# Side-chain chemistry at a minibinder interface with RsfS

The target site on the ribosomal silencing factor RsfS, from a Chloroflexota bacterium, mixes aromatic and aliphatic side chains with glutamates, serines and exposed backbone. A binder must cover the nonpolar surface while compensating the polar groups from which it displaces water.

Target sequence: MERPRRVKSPRKLPRKAEPQGILDFAHLAIDAVESKKGSAIVLLDVRNLSMFTDYFLICSGESERQIKAIAGGVQEALDTGGLRRLGHEGSAESGWVLLDYGDLMVHIFAPEQRDYYDLEELWKEAPRVVTIQ

Starting binder, 84 residues in three helices: QKLKEELFDKILEDVEKLMEEKGMEGSDDYYGLQLVLAEMVFLEVVKEMESKTKEELIEIAKKKIEKELDGFIKFEEERKKKKQ

Modelled complex:
């Protein structure tokens, strides 16, 4: 298997909502991040690199309260759009929240944790679909 | 490719074992760190696939996992001290 993800037609969404591509959901999530004043938004295409997922959405929140707001906004937007969340890890208190939507992973970091993990450098080979300061 | 899948599965297994050995089950960041470490190590190992044997790649991965997890533990310890 030369791909890092499942071999079959895994592109089909797990829900019966409108047939939307995962990129459409990524843009909904980006809008939610922006509506909560999240910053440093990067969308990475990792379909040829990651064994877990197709896209990483990475963004920053400056406070625990803002990180909670961003996470809540993303969850509400994607649920309304019909994309089911598979997992939620971390906490605003720890400075790192991971929202797992299967083909899309959303990372919400406090600045110190973002600098430490530096996921953009780790996946520097991935095409950057979106970059918003 | 079967080698990539075998390597990733082994890396994920080794990450899980080391994190359990360090007593990290139940932490807020357990699952997220497990995934990030596994992918971080995998990306490094994949770069060496054409120049290394499978056994060499597995050993490289184990060393990388230990280094990165120790770094994370130190990072979190220092961060928590600053919050005091």
């Amino acid at each position: 298997m030369e791909r890092p993800r499942r071999v079959k037609s895994p592109r089909k969404l797990p829900r019966k909502a409108e047939p939307q591509g995962i990129l459409d959901f990524a843009h909904l999530a980006i809008d939610a991040v922006e509506s909560k004043k999240g910053s440093a938004i990067v969308l990475l295409d990792v379909r040829n690199l990651s064994m877990f997922t197709d896209y990483f959405l990475i963004c920053s929140g400056e406070s625990e309260r803002q990180i909670k707001a961003i996470a809540g906004g993303v969850q509400e937007a994607l649920d309304t759009g019909g994309l089911r969340r598979l997992g939620h890890e971390g906490s605003a208190e720890s400075g790192w929240v991971l929202l797992d939507y299967g083909d899309l992973m959303v990372h919400i970091f406090a600045p110190e944790q973002r600098d430490y993990y530096d996921l953009e450098e780790l996946w520097k080979e991935a095409p950057r679909v979106v970059t918003i300061q | 490719q079967k080698l990539k899948e075998e390597l990733f599965d082994k890396i994920l297994e080794d990450v899980e074992k080391l994190m359990e050995e360090k007593g990290m089950e139940g932490s807020d960041d357990y699952y997220g760190l497990q995934l990030v470490l596994a992918e971080m190590v995998f990306l490094e190992v994949v770069k060496e696939m054409e120049s290394k044997t499978k056994e060499e790649l597995i050993e490289i991965a184990k060393k990388k996992i230990e280094k990165e997890l120790d770094g994370f533990i130190k990072f979190e310890e220092e961060r928590k001290k600053k919050k005091q």

All structures and binding effects described here are computed, not measured. Each mutant is built on, and compared with, the best design so far, called the incumbent. Mutations always refer to the binder.

## Contacts across the helices

The L12->Y, M40->R, R79->M mutant is predicted to bind far more tightly than the starting design. Binder L12 only grazes target F52, whereas Y12 rests against target P10. R40 keeps the methionine's contact with target L122 and adds a hydrogen bond to the target's Y117 backbone. M79 lies against target E112 and Q113, which the arginine scarcely reaches. Closer packing and the new bond plausibly contribute, although no single mutation can be credited. All three are carried forward.

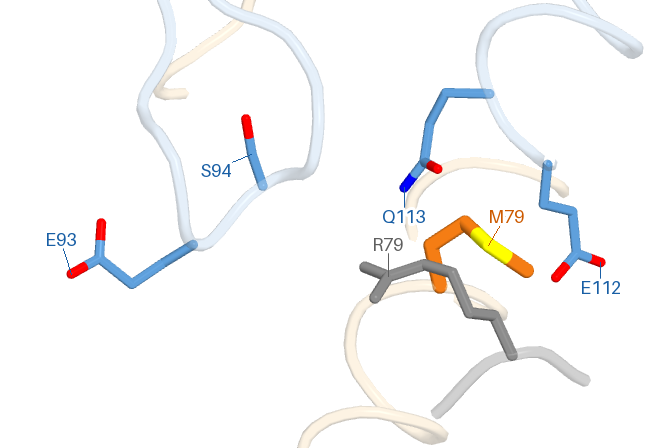
R79->M beside target E93, S94, E112 and Q113, with the old side chain gray, the new one orange and target residues blue. Throughout, dashed lines are the polar contacts of just the one model drawn; the text goes by what most predictions agree on, which may be fewer bonds.

Predicted affinity after K4->F, D29->Y and M79->H stands far below that of the incumbent. No reliable binding arrangement emerges, so the new contacts are unknown. The mutations remove an aspartate that hydrogen-bonds to target S94 and touches W96, a methionine against target E112 and Q113, and a peripheral lysine. Rigid rings may fit these places poorly.

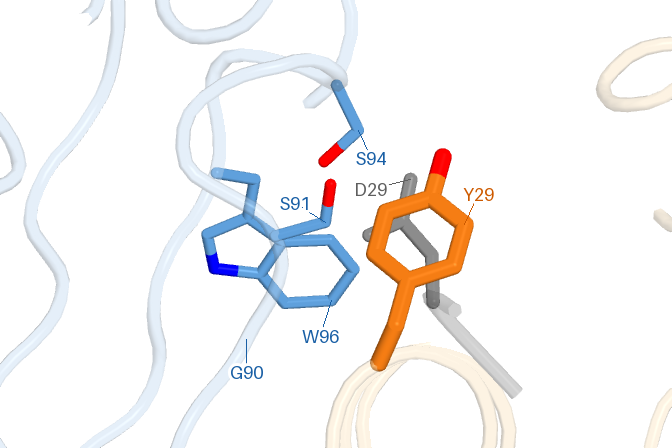
D29->Y near target G90, S91, S94 and W96.

For G26->L with L43->F, the predicted binding outlook is strongly negative. Binder L26 finds no lasting partner. F43 retains the leucine's contacts with target L122 and W123 and also reaches L49, but the binder's D28 and D29 lose their hydrogen bonds to target S91 and S94. Either the larger ring or the loss of a flexible loop glycine could be responsible.

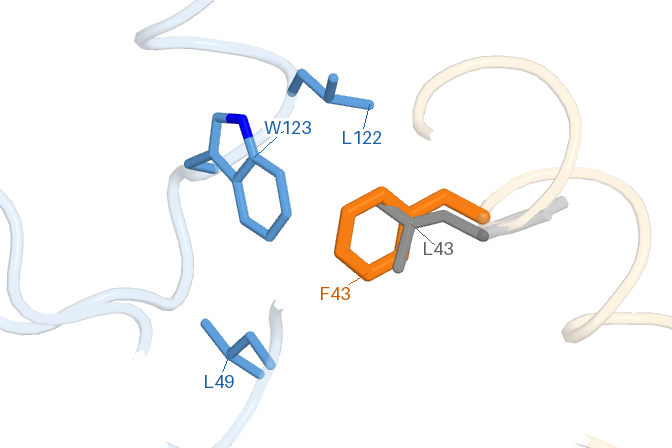
L43->F beside target L49, L122 and W123.

With K4->N, L43->H and K82->I installed, the binder is expected to be much inferior. N4 settles against target M51, while I82 forfeits the lysine's salt bridge to target E112. H43 still meets target L122 and W123, but a polar imidazole probably suits this oily patch less well than leucine does.

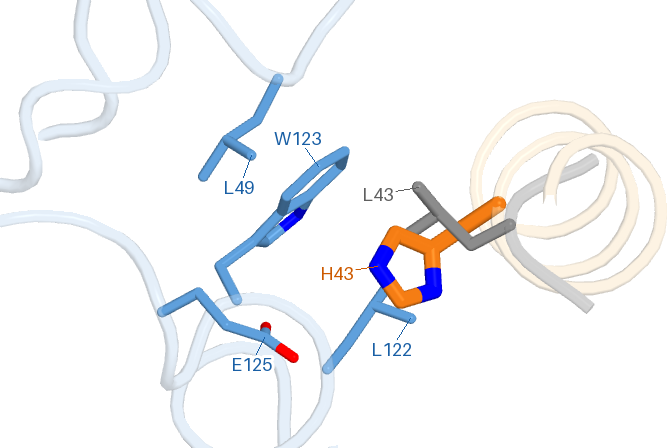
L43->H near target L49, L122, W123 and E125.

## The target strands around E89 and W96

The D29->N, Y31->F mutant looks like a better binder in the prediction. N29 preserves the hydrogen bond to target S94 and adds one to the W96 backbone, consistent with an amide's ability to donate as well as accept. F31 gives up the tyrosine's hydrogen bond to target D100 and lies against L98 and M105. The binder backbone at positions 30 to 32 now bonds to target E89. This mutant becomes the incumbent.

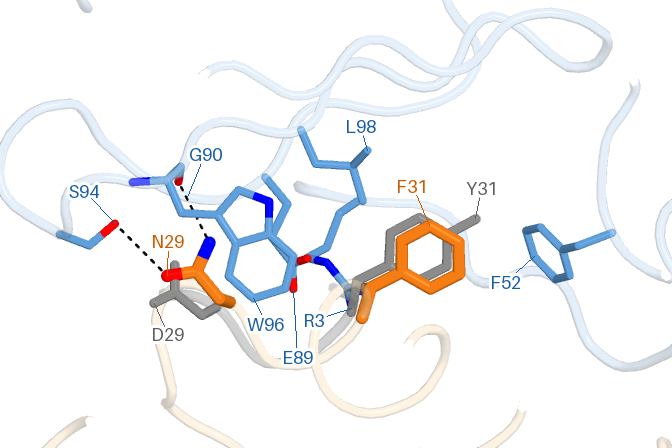
Y31->F and D29->N among target E89, G90, S94, W96 and L98.

The E20->K, F31->Y mutant is predicted to bind about as tightly as the incumbent, which stays. Binder position 20 has no persistent target contact with either charge. Y31 keeps the backbone bond to target E89 and trades L98 and M105 for R3, P4 and E89. The tolerated reversal suggests that N29 supplies much of the preceding gain.

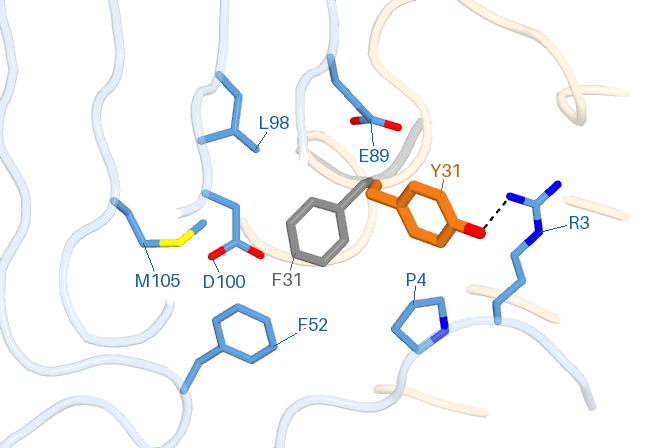
F31->Y near target R3, P4, E89, L98 and M105.

After D9->Q, N29->L and G71->R, computed affinity falls below the incumbent's. Binder position 9 remains unengaged, and R71 makes the same backbone bond to target Y116 as glycine. L29 touches target E89, G90 and W96, but its hydrocarbon side chain cannot hydrogen-bond, and the bonds to S94 and the W96 backbone disappear. That loss is the likeliest cost.

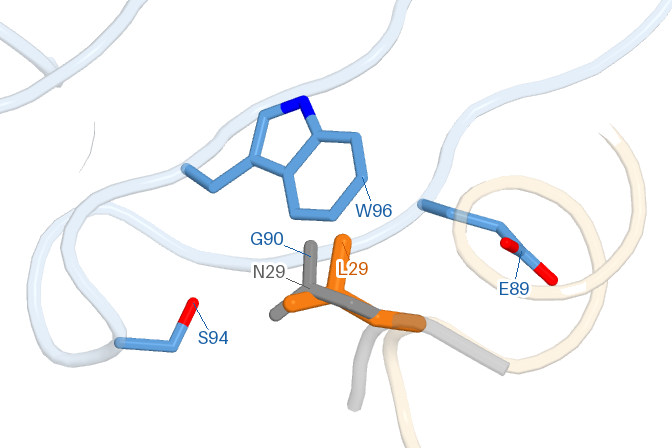
N29->L beside target E89, G90, S94 and W96.

The predicted outlook for F31->K, L37->V and F72->D is positive. K31 leaves target L98 and M105 and lies against E89, where its positive charge may be welcome, although backbone bonds to E89 are lost. Position 37 stays out of the interface. D72 gives up the phenylalanine's contact with target Y117 but hydrogen-bonds to Y116 through side chain and backbone. Polar complementarity may outweigh the lost aromatic packing, and all three mutations are kept.

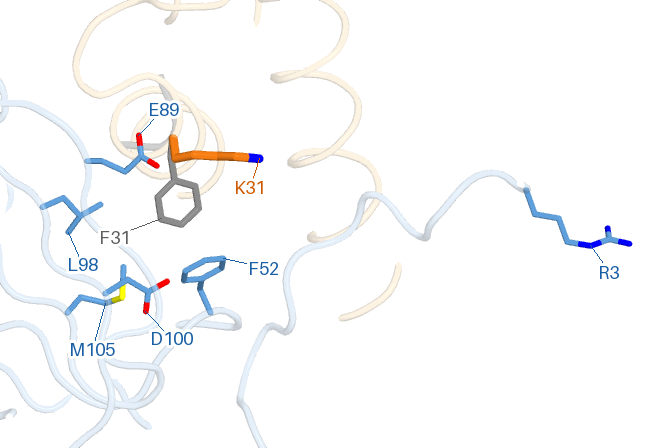
F31->K near target F52, E89, L98, D100 and M105.

With D9->K, D28->P and L35->M in place, the binder is expected to be equivalent, and the incumbent is retained. K9 loses the salt bridges that D9 now makes with target K8 and R11. P28 exchanges target G90 and a hydrogen bond to S91 for contact with S94. M35 keeps target F52 and reaches M105. The lost bonds may be dispensable, or the added packing may offset them.

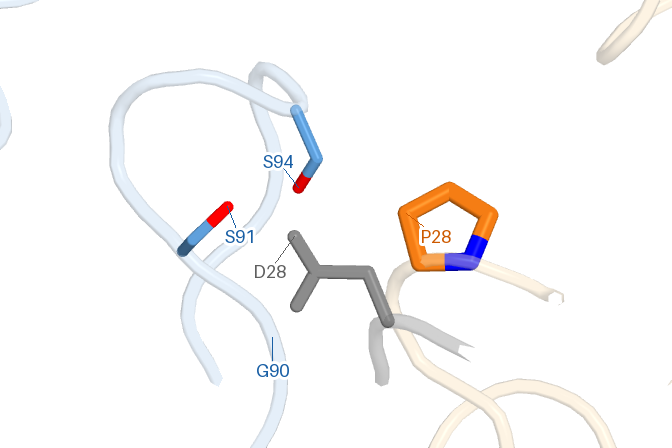
D28->P beside target G90, S91 and S94.

## The target surface from M51 to W123

The E13->K, F42->R, K82->M mutant looks neither better nor worse in the model. K13 loses contact with target K8, and M82 loses the salt bridge to E112. R42 leaves target M51 and merely brushes L49. The binder shifts, releasing F8 from target M51 and F52 while K31 gains a salt bridge to target D100, so the tie may reflect compensation. The incumbent stays.

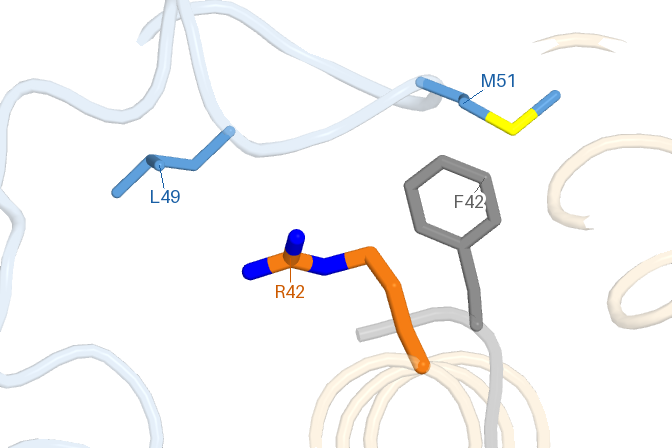
F42->R near target L49 and M51.

The V36->E, E39->K, M79->N mutant is predicted to bind far less tightly, and it has no dependable modelled placement. In the incumbent, V36 sits against target W96 and L119, E39 hydrogen-bonds to target S50 and touches W123, and M79 meets target E112. Burying a carboxylate at position 36 would be costly, but the three effects cannot be separated.

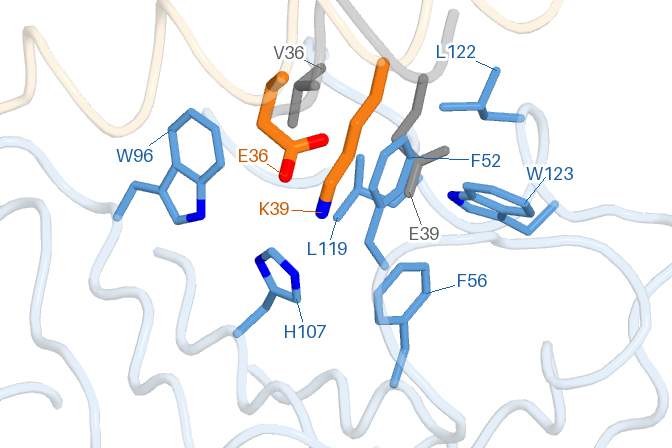
E39->K and V36->E near target F52, W96, L119, L122 and W123.

Modelled affinity after Q1->Y, Y12->F and R40->Y lies far below the incumbent's. Y1 makes no lasting contact, and F12 loses the contact that Y12 now has with target F52. Y40 touches target L122 as arginine does. The tyrosine hydroxyl at 12 or the arginine's flexibility and charge at 40 may matter, but these modest contact changes do not explain so large a drop.

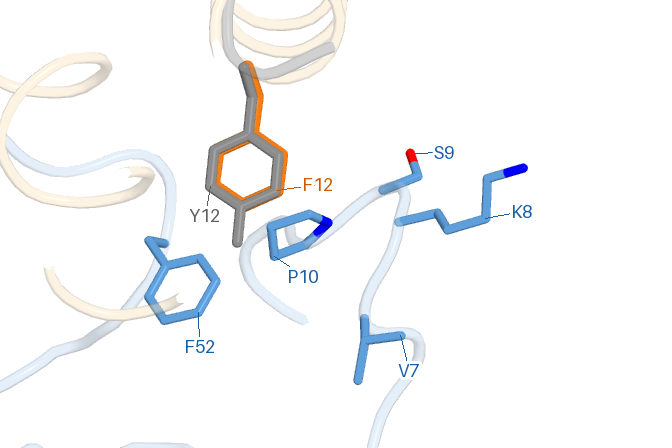
Y12->F near target K8, P10 and F52.

For E39->D, D72->Q and F75->M, the computed outlook is strongly unfavorable. D39, shorter by a methylene, keeps target W123 but loses the hydrogen bond to S50. Q72 bonds to target Y117 in place of Y116. M75 retains only Y116 from the phenylalanine's seat against target Q113, Y116 and Y117, and binder E76 loses its bond to Y117. Two separate regions thus appear to loosen together.

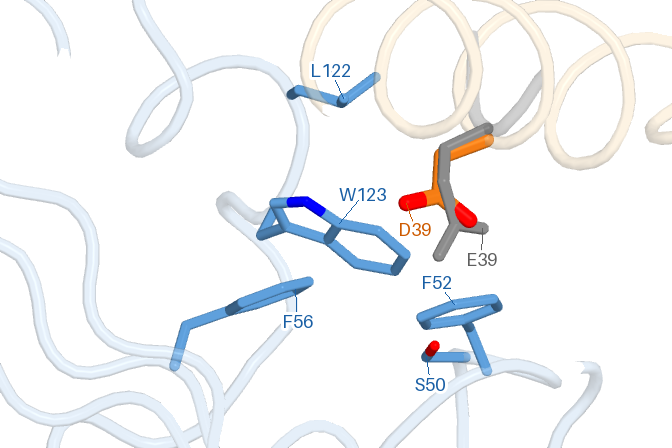
E39->D near target S50, F52, L122 and W123.

Carrying E13->K and E39->R, the binder is expected to match the incumbent, which remains in place. K13 again leaves target K8. R39 abandons target S50 but keeps W123, hydrogen-bonds to the L122 backbone and forms a salt bridge with E125. The binder shifts and sheds contacts with target M51, F52 and L119. Position 39 evidently tolerates a positive charge, perhaps because arginine reaches alternative partners.

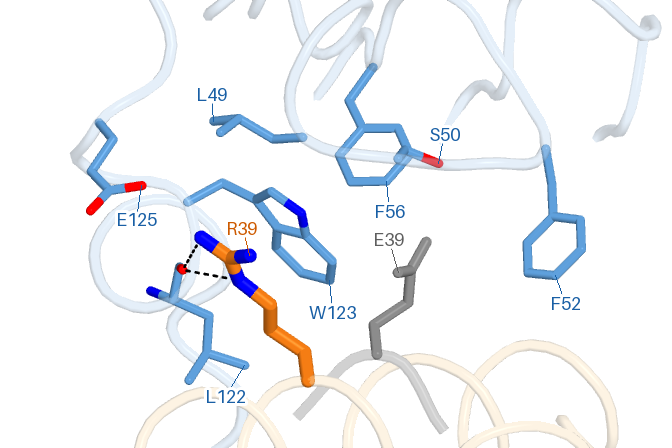
E39->R beside target S50, L122, W123 and E125.

## The target tyrosines and flanking contacts

The E13->L, F75->L mutant looks like a much worse binder in the prediction. L13 loses target K8, a loss already tolerated with lysine, which directs suspicion to position 75. L75 touches target Y116 but no longer Q113 or Y117, and the binder's E76 again loses its bond to Y117. Leucine preserves hydrophobicity but apparently cannot replace the broad, flat ring.

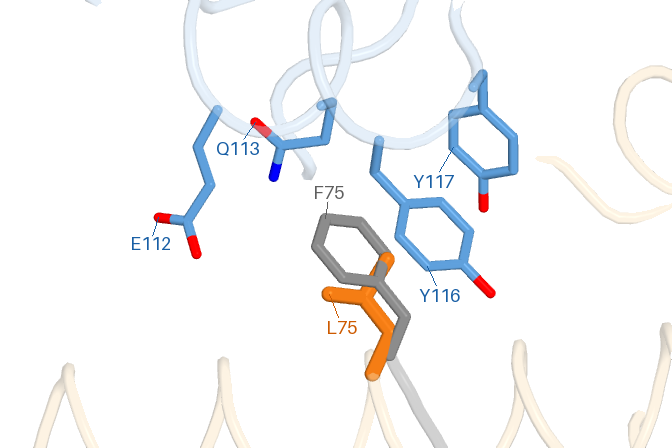
F75->L beside target E112, Q113, Y116 and Y117.

The V36->D, K83->L mutant is predicted to bind less tightly than the incumbent. Whereas valine nestles against target W96 and L119, D36 only skims them, and shielding its charge from water is probably unfavorable. L83 also loses the lysine's hydrogen bond to the target's E93 backbone, so the cost may be shared.

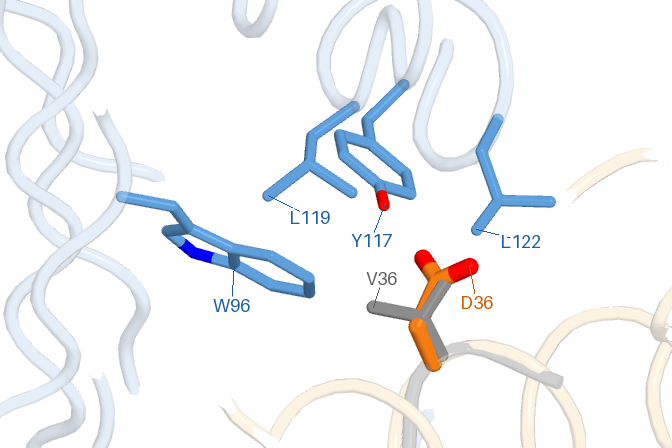
V36->D near target W96, Y117, L119 and L122.

Expected affinity after D72->L, M79->R and K83->F stands far below the incumbent's. L72 keeps the backbone bond to target Y116 and touches both Y116 and Y117, but lacks the aspartate's side-chain hydrogen bond. R79 moves from target E112 to S94, and F83 loses the bond to the E93 backbone. Added nonpolar contact does not seem to repay these losses.

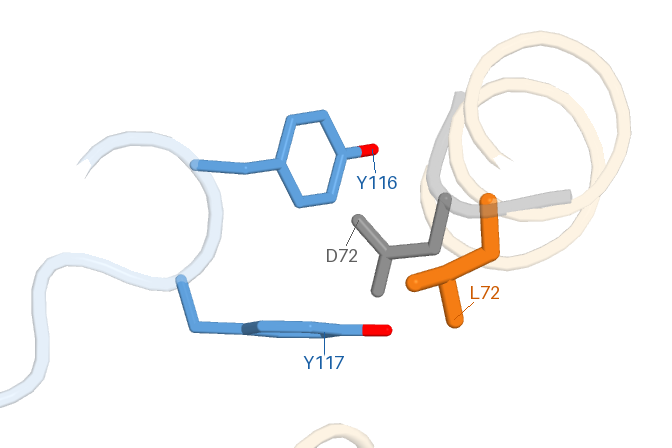
D72->L beside target Y116 and Y117.

The predicted binding outlook for E5->D, E16->D and K31->R is negative. D5 gains a salt bridge to target R11, which the glutamate hardly touches. D16 only approaches target R5, and R31 lies against target E89 as lysine does. The contacts do not account for the decline, though aspartate's low helix propensity could weaken the binder's first helix.

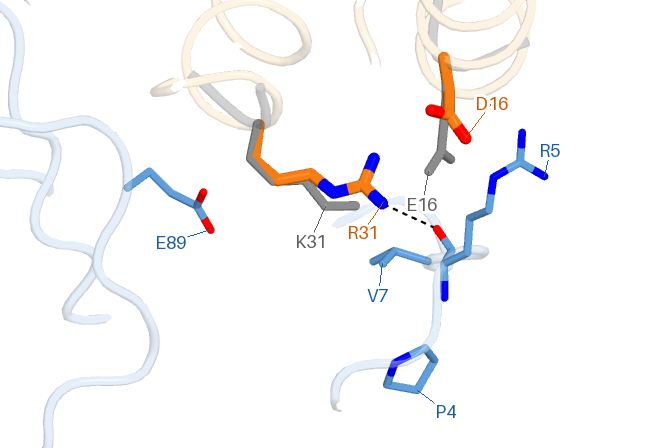
K31->R and E16->D near target P4, R5, V7 and E89.

With Q1->L, K31->R and F75->I installed, the binder is predicted to be far inferior. L1 has no stable partner, and R31 again preserves contact with target E89. I75 holds only target Y116, giving up Q113 and Y117, and binder G71 loses its backbone bond to Y116. The same shrunken footprint accompanies methionine and leucine at 75, which implicates the missing ring, although R31 may contribute.

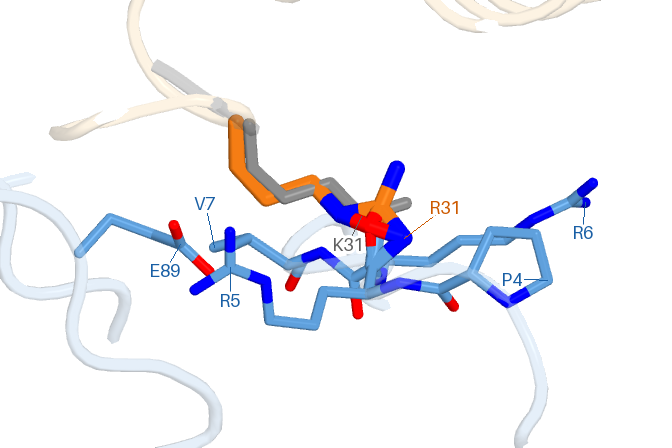
K31->R near target P4, R5, R6, V7 and E89.

## What the site asks of a binder

The best design carries L12->Y, D29->N, Y31->K, L37->V, M40->R, F72->D and R79->M relative to the start. It is predicted to bind far better, with a confidently modelled interface.

Final sequence: QKLKEELFDKIYEDVEKLMEEKGMEGSDNYKGLQLVVAERVFLEVVKEMESKTKEELIEIAKKKIEKELDGDIKFEEEMKKKKQ

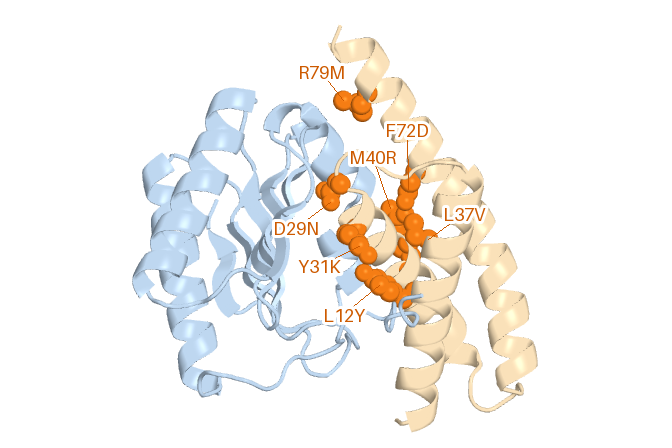
The final complex, with the target pale blue, the binder pale orange and side chains that differ from the start as orange spheres.

Because mutations arrive in groups, preferences at single positions are inferences. The predictions favor a nonpolar center with polar groups placed precisely around it. Binder F75 offers a flat ring to target Q113, Y116 and Y117, and every aliphatic replacement tested accompanies a large predicted loss. Compact V36 suits target W96 and L119, while L43 suits L122 and W123. Binder F8, Y12, L35 and F42 cover target M51 and F52, with some room for rearrangement.

Around this center, the predictions favor an amide at binder position 29 for the target's W96 backbone and a short hydrogen-bond acceptor at 72 for target Y116. Position 39 accepts a long charged side chain, either glutamate reaching target S50 or arginine reaching E125. Lysine at 31, arginine at 40 and methionine at 79 belong to favorable combinations, while binder positions 13 and 20 appear to tolerate charge reversal.

The predictions argue against acids at 36, rings at 43, loss of the ring at 75, and hydrophobic replacements for the hydrogen-bonding side chains at 29, 72 and 83.